Side-chain replacements in a minibinder for a Roseiflexus acetyltransferase

The target, a GCN5-related N-acetyltransferase from Roseiflexus: MEIRVATAADAQALAWLNATFNGVQMSPQRMAEQLARCSGIESALIAYHGDDAIGFACLRLIPWLCYDVMYAELTELFVVEAFRRRGVASALVARAERMARAAGATELRILTGRDNVAAQAFYQALGYEDEDEMLMIRHL

The starting 64-residue minibinder: MDELLKDYDKYRSVGGKKEGDSLYVLPQHREDPDDFLLVEVDDGFTIHDVEQLDREEAEAWIAQ

The predicted pose of the binder on its target:
């Protein structure tokens, strides 16, 4: 298994993984445009087994205006079902953590569903703690 | 197992560890310091086991 930061060369694989996970359809060309648009803001880490893309994670790393540290968020985490239970998700998270730490973040933030106990337990086993803050939204 | 997981939000993690291919987390009840869950989960987001422990049992598990 190899994990690397996605580039335009990975756009087809990443588009397929994203469609599989999020149900969002993008051409490889559109995904390459999104990678370029997100340069310096959000990266995709992609995991390969040989030539097969088997998972990805997205890491958002941006300055905070009011704090002297980087804001870091893991915005996507997905492993193809056939390759689950093999340390792929843990390895993607560990790589994202190293990148966030190297960039000057002191924490890596994750949003997960309130009723998604398995994901909560997974992150807690990796040392993540729940926060007492609530995510609120308004439709515009 | 599903009955213990219904109240998972009433617990907060106080520790976790990896043993082989398994991940474990030990949440403690927010209002009862003697009530713990021992949860086994994998890297594929599947919970394999959940067990309710008292404080003595939780401390014994940590000491391993």
């Amino acid at each position: 298994m190899e994990i690397r930061v996605a580039t335009a060369a990975d756009a087809q694989a990443l588009a397929w993984l994203n469609a599989t996970f999020n149900g969002v359809q993008m051409s490889p060309q559109r995904m390459a445009e999104q990678l370029a648009r997100c340069s310096g803001i959000e990266s995709a880490l992609i995991a390969y087994h040989g030539d097969d893309a088997i998972g990805f994670a997205c890491l958002r790393l941006i300055p905070w205006l009011c704090y002297d540290v980087m804001y870091a968020e893991l915005t996507e985490l997905f492993v193809v079902e056939a390759f689950r239970r093999r340390g792929v998700a843990s390895a993607l998270v560990a790589r994202a953590e190293r990148m966030a730490r190297a960039a000057g973040a002191t924490e890596l933030r994750i949003l997960t569903g309130r009723d998604n106990v398995a994901a909560q337990a997974f992150y807690q086993a990796l040392g993540y703690e729940d926060e007492d803050e609530m995510l609120m939204i308004r439709h515009l | 197992m599903d009955e213990l997981l219904k109240d998972y939000d009433k617990y907060r993690s106080v520790g976790g560890k990896k043993e082989g291919d398994s991940l474990y987390v030990l949440p403690q009840h927010r209002e009862d310091p003697d009530d713990f869950l021992l949860v086994e989960v994998d890297d594929g987001f599947t919970i394999h086991d959940v067990e309710q422990l008292d404080r003595e049992e939780a401390e014994a598990w940590i000491a391993q």

The site comprised the target's largely hydrophobic helix from Val117 to Leu126, nearby Leu77, and an arginine-rich loop leading into a second helix at Val88. The binder laid its strands against the first helix and reached the rest through a loop spanning its residues 42 to 47. All structures and effects on binding were computed, not measured. Each design was made from, and compared with, the best so far, called the template.

1. Histidine in place of Gly16, with glycine in place of Lys17, was predicted to strengthen binding, and this became the template. Both original residues, in the first strand, had only grazed the target's Ala125. His16 hydrogen-bonded to that residue's backbone and packed against it and Gly127, while Gly17 made no steady contact. The histidine was the likelier contributor, though it was not tested alone.

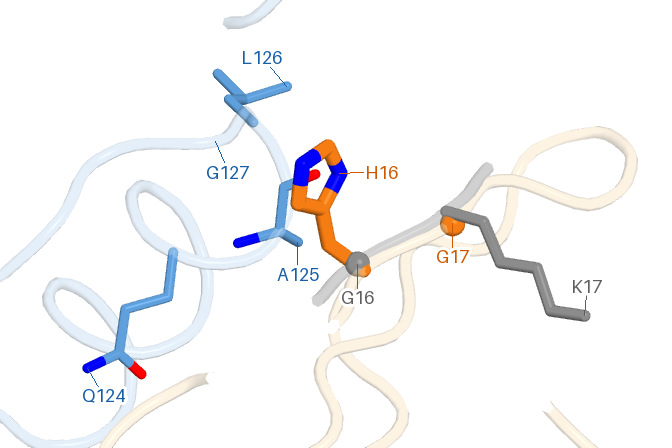
His16 and Gly17 near target residues Gln124 to Gly127, with old side chains gray, new ones orange and the target blue. Each close-up shows one of several predicted models, with close polar atoms joined by dashes; the description keeps to bonds found in a majority of the models.

2. Alanine in place of both Val25 and Val50 left predicted binding about the same, and the template stayed. In the second strand, Ala25 kept the valine's contacts with the target's Ala121 and Gln124 but lost Ala125. Position 50 had no steady contact either way. A salt bridge gained between the binder's Arg30 and the target's Asp132 may have offset lost packing.

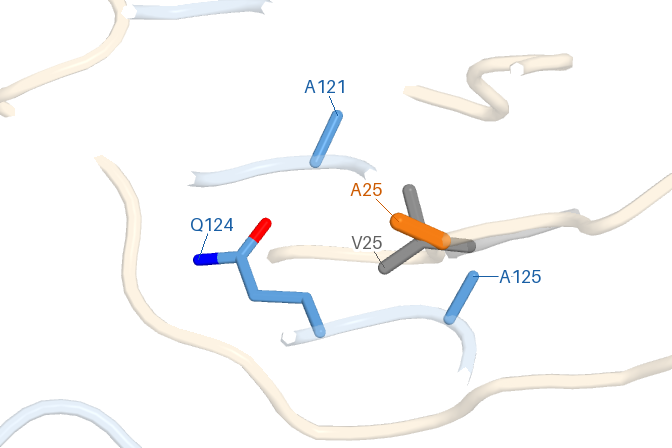
Alanine replacing Val25, with the target's Ala121, Gln124 and Ala125.

3. With lysine in place of Phe45, the design came out behind in the prediction. This loop residue still packed against the target's Leu77, Ala119 and Phe122, and added a hydrogen bond to the Leu77 backbone, while the binder's Asp43 lost one to the backbone of the target's Ser90. Placing a charge in so hydrophobic a pocket probably cost more than the new bond returned.

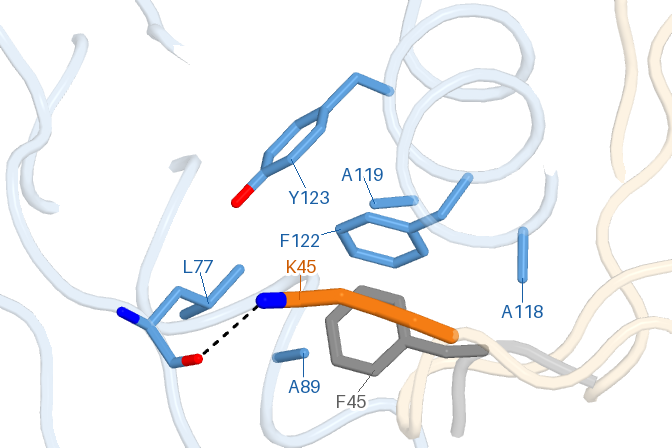
Lysine replacing Phe45, near the target's Leu77, Ala119 and Phe122.

4. Valine in place of Tyr8, lysine in place of His16, methionine in place of Val25 and serine in place of Phe45 were together predicted to be severely damaging. The binder could no longer be placed reliably. All four original residues had touched the target's Val117 helix, so no single replacement could be blamed.

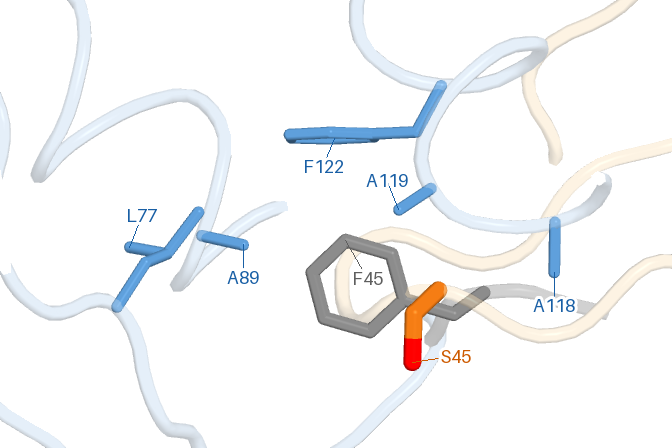
Serine replacing Phe45, near the target's Leu77, Ala119 and Phe122.

5. Histidine in place of Asp9, aspartate in place of Glu19, lysine in place of Arg30 and methionine in place of Phe45 were computed to be favorable, and all four entered the template. Positions 9 and 19 made no steady contact, and Lys30 gave up the arginine's salt bridge to the target's Asp130. Met45 kept the target's Leu77, Ala119 and Phe122 and added Ala118 and Tyr123. A flexible, nonpolar chain plausibly fitted the pocket better than a rigid ring, although its contribution was not isolated.

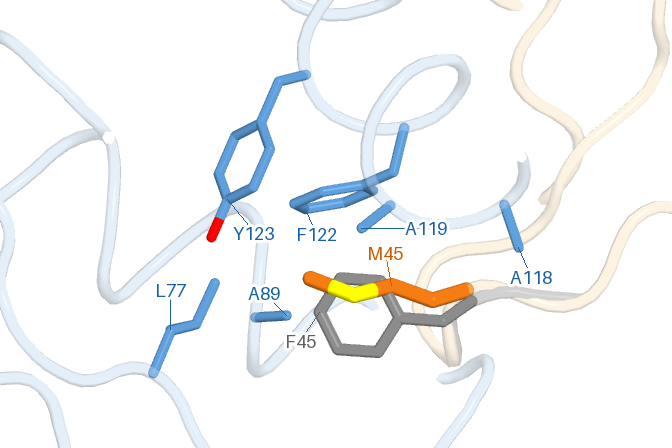
Methionine replacing Phe45, among the target's Leu77, Ala118, Ala119, Phe122 and Tyr123.

6. Isoleucine in place of Gly44, with methionine in place of Ile47, was predicted to weaken binding greatly, leaving no trustworthy pose. Gly44 had brushed the target's Arg84 and Arg85, and Ile47 had rested on its Val117 and Ala118. Either replacement could have disturbed the loop.

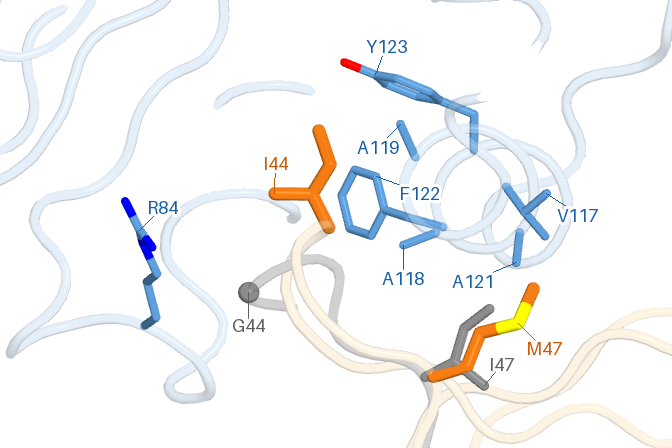
Ile44 and Met47 laid onto the earlier pose, near the target's Arg84, Val117 and Ala118.

7. Arginine in place of Gly44, on its own, came out far behind in the prediction. It packed against the target's Glu81 and hydrogen-bonded to its backbone, contacts that did not explain the loss. With isoleucine also in a poor design, the loop may have needed glycine's small size or backbone freedom.

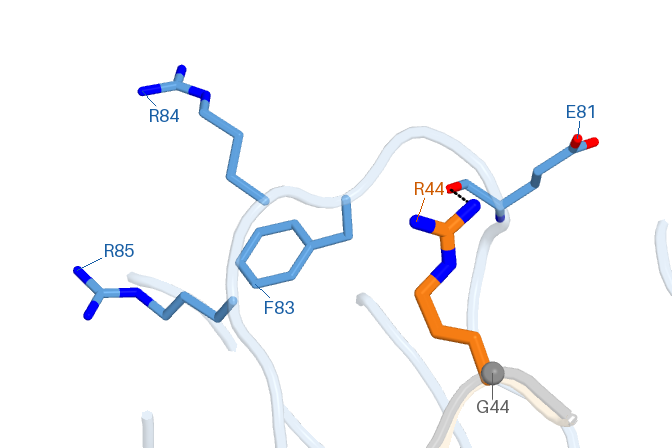
Arginine replacing Gly44, near the target's Glu81, Arg84 and Arg85.

8. Tryptophan in place of Tyr24, with glutamate in place of Asp43, was computed to be unfavorable. Either aromatic merely skimmed the target's Ala125. Asp43 had hydrogen-bonded to the target's backbone from Gly87 through Ser90, as a carboxylate does when capping the start of a helix. Glu43 retained only Gly87 among those backbone bonds, plus the Ser90 side-chain bond, suggesting that the longer chain fitted less well.

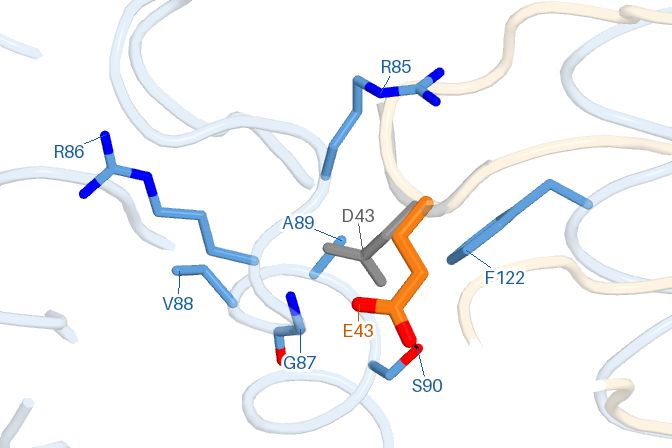
Glutamate replacing Asp43, beside the target's Gly87 to Ser90.

9. Methionine in place of Leu5, histidine in place of Tyr11, valine in place of Ile47 and aspartate in place of His48 put the design far behind in the prediction. No dependable pose emerged. Of the original residues, only Ile47 had packed firmly, on the target's Val117 and Ala118, but the cause could not be separated.

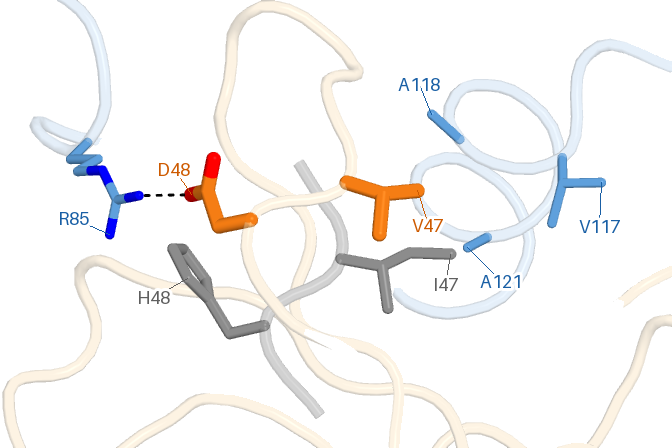
Val47 and Asp48, near the target's Arg85, Val117 and Ala118.

10. Glycine in place of Val25, with glutamate in place of Asp43, was predicted to be very damaging. Gly25 lost the packing on the target's Ala121 and Gln124 and only brushed Ala125. Glu43 kept most of the capping bonds this time, missing the target's Ser90 backbone. The larger loss than in design 8 pointed toward the glycine, which removed packing and may have loosened the strand.

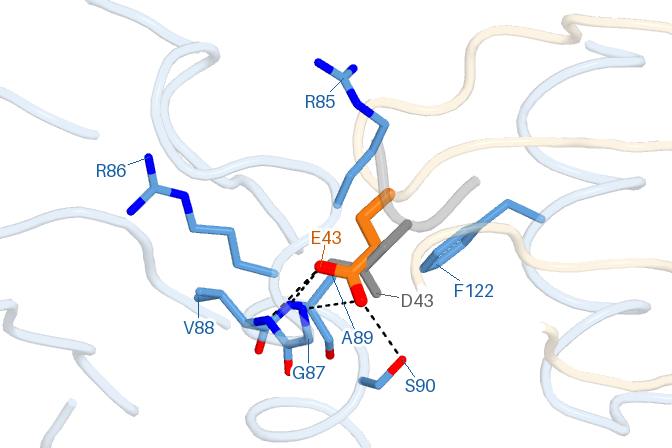
Glutamate replacing Asp43, with the target's Gly87 to Ser90 and Phe122.

11. Phenylalanine in place of Ile47 was computed to be strongly unfavorable. The ring kept the target's Val117 and Ala118 and reached Ala121, but the binder's Val41 lost its packing on the target's Phe122. The ring may have pushed neighboring surfaces apart.

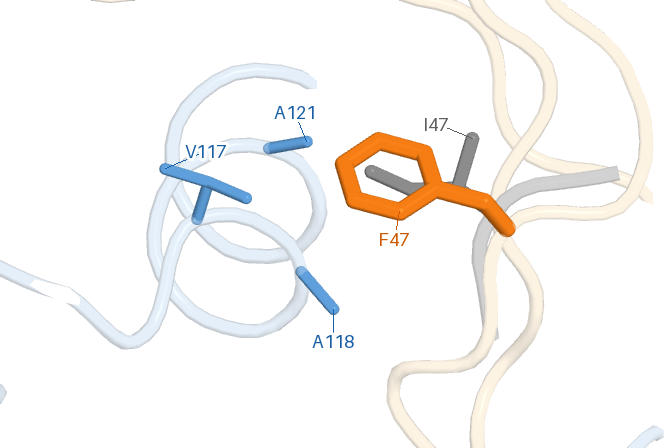
Phenylalanine replacing Ile47, against the target's Val117, Ala118 and Ala121.

12. Phenylalanine in place of Ile47, now with glutamate in place of His48, was predicted to weaken binding sharply. Phe47 made the same contacts as in design 11. Glu48 formed a salt bridge with the target's Arg85, which the histidine had hardly touched, but this charge pairing did not rescue the design.

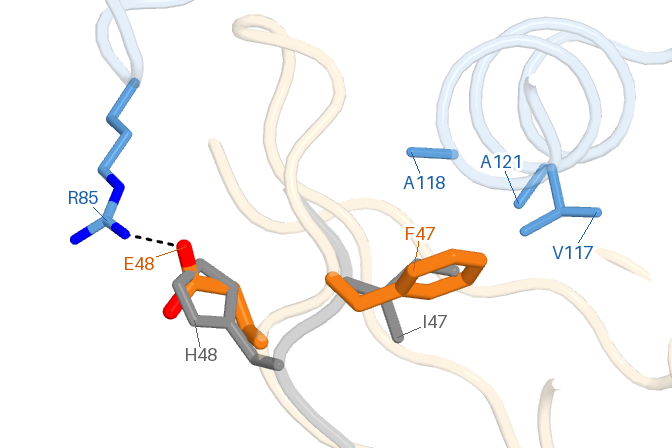
Phe47 and Glu48, with the target's Arg85, Val117, Ala118 and Ala121.

13. Proline in place of Ile47 fell far behind in the prediction, with no reliable placement. Proline restricts the backbone and probably could not reproduce the isoleucine's packing on the target's Val117 and Ala118.

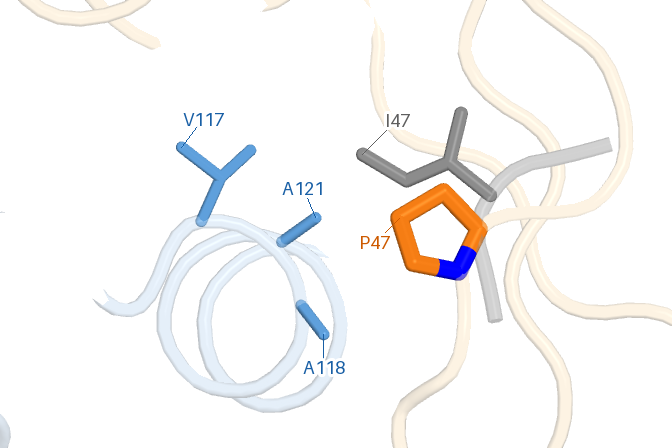
Proline replacing Ile47, near the target's Val117, Ala118 and Ala121.

14. Phenylalanine in place of Tyr11 was predicted to be severely damaging, and the pose became uncertain. Only a hydroxyl was removed, from a first-strand residue that had scarcely met the target's Asp130. The contacts did not account for so large an effect.

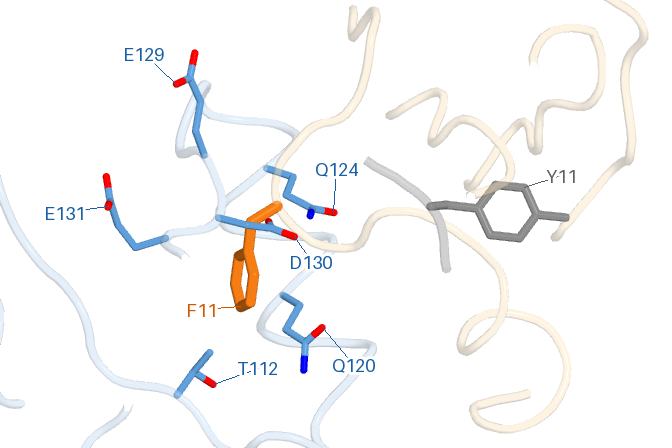
Phe11 laid onto the earlier pose, near the target's Gln124, Glu129 and Asp130.

15. Alanine in place of Val25, this time alone, was predicted to be advantageous and was carried into the template. Packing shifted from the target's Ala121 and Gln124 to its Gln124 and Ala125, which the binder's Leu23 no longer touched. A methyl group perhaps let the strand settle closer while keeping packing that glycine could not supply. Design 2, which was neutral, had used an earlier template and also replaced Val50.

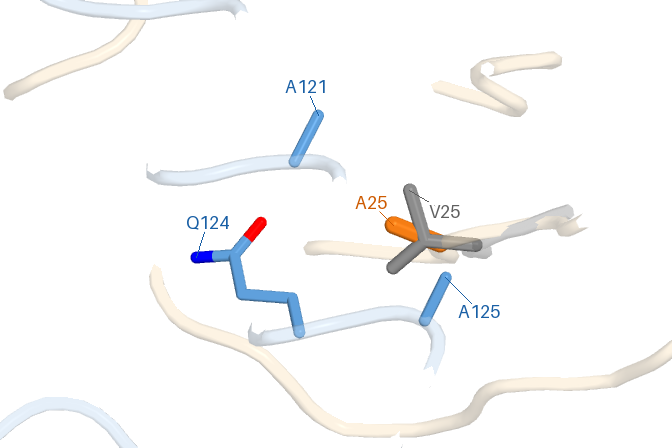
Alanine replacing Val25, beside the target's Ala121, Gln124 and Ala125.

16. Valine in place of Tyr8, with glutamate in place of Asp42, was computed to be highly unfavorable and gave no credible pose. Tyr8, on the binder's helix, had packed on the target's Val117 and Gln124 and hydrogen-bonded to the latter, while Asp42 had formed a salt bridge with the target's Arg85. Glutamate preserved the charge, whereas valine lacked both ring and hydroxyl, making it the likelier cause, though it was never tested alone.

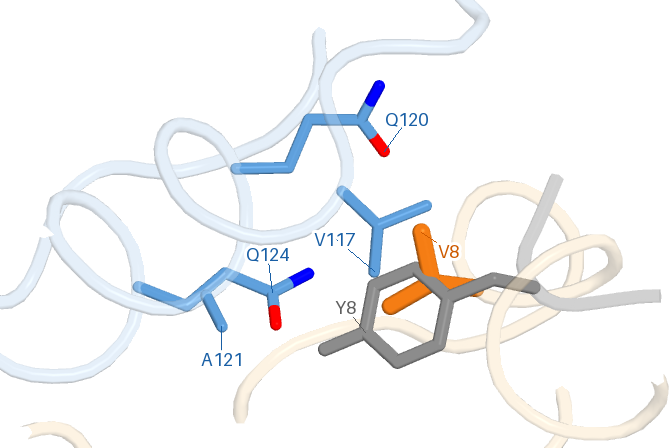
Valine replacing Tyr8, near the target's Val117 and Gln124.

17. With tryptophan in place of Ile47, predicted binding weakened greatly and the binder lost any well-defined position. Larger, smaller and more flexible residues had all appeared here in poor designs, suggesting that the target's Val117 and Ala118 suited isoleucine's particular shape.

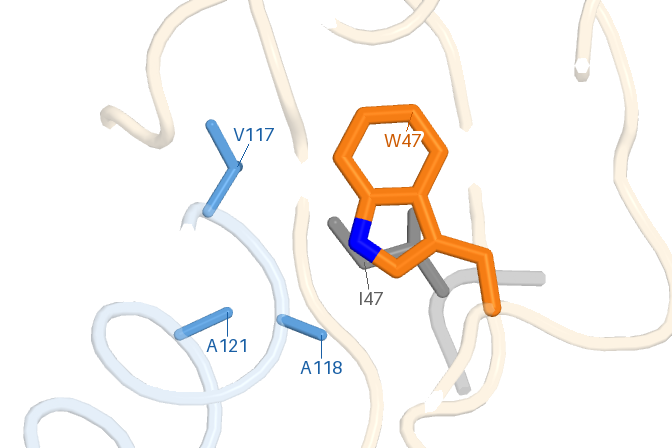
Tryptophan replacing Ile47, near the target's Val117, Ala118 and Ala121.

Design 15 was the best overall, far ahead of the start in the prediction and with a confidently modelled interface. It carried His9, His16, Gly17, Asp19, Ala25, Lys30 and Met45.

Its sequence: MDELLKDYHKYRSVGHGKDGDSLYALPQHKEDPDDFLLVEVDDGMTIHDVEQLDREEAEAWIAQ

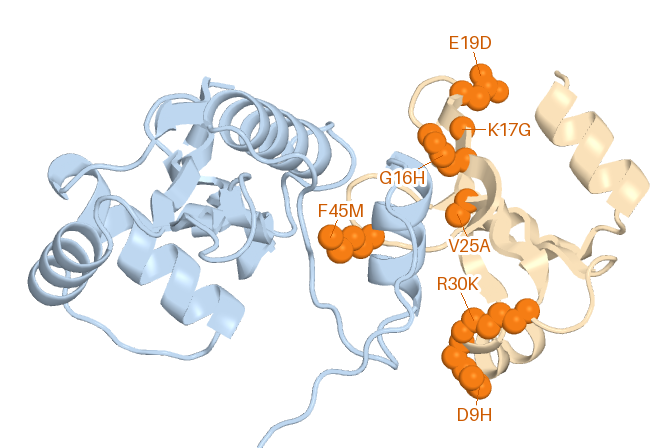
The final complex, with the target pale blue, the binder pale orange and side chains differing from the start as orange spheres.

The predictions favored closely fitted nonpolar residues along the target's Val117 helix: methionine at binder position 45 in the pocket by Leu77 and Phe122, isoleucine at 47, and alanine at 25, with Leu23 and Val41 against the target's Phe122. The favored designs also had polar anchors: Asp43 capping the target's helix at Val88, Asp42 paired with its Arg85, Tyr8 bonded to its Gln124, and His16 bonded to its Ala125 backbone. Several of these were only changed in combination, so their individual weights remained uncertain.

The predictions argued against lysine at binder position 45, rings at 47, a bulky residue at 44 and loss of the Tyr11 hydroxyl, and less directly against glutamate at 43 or glycine at 25. Extra hydrogen bonds or salt bridges did not make up for an apparently poorer fit.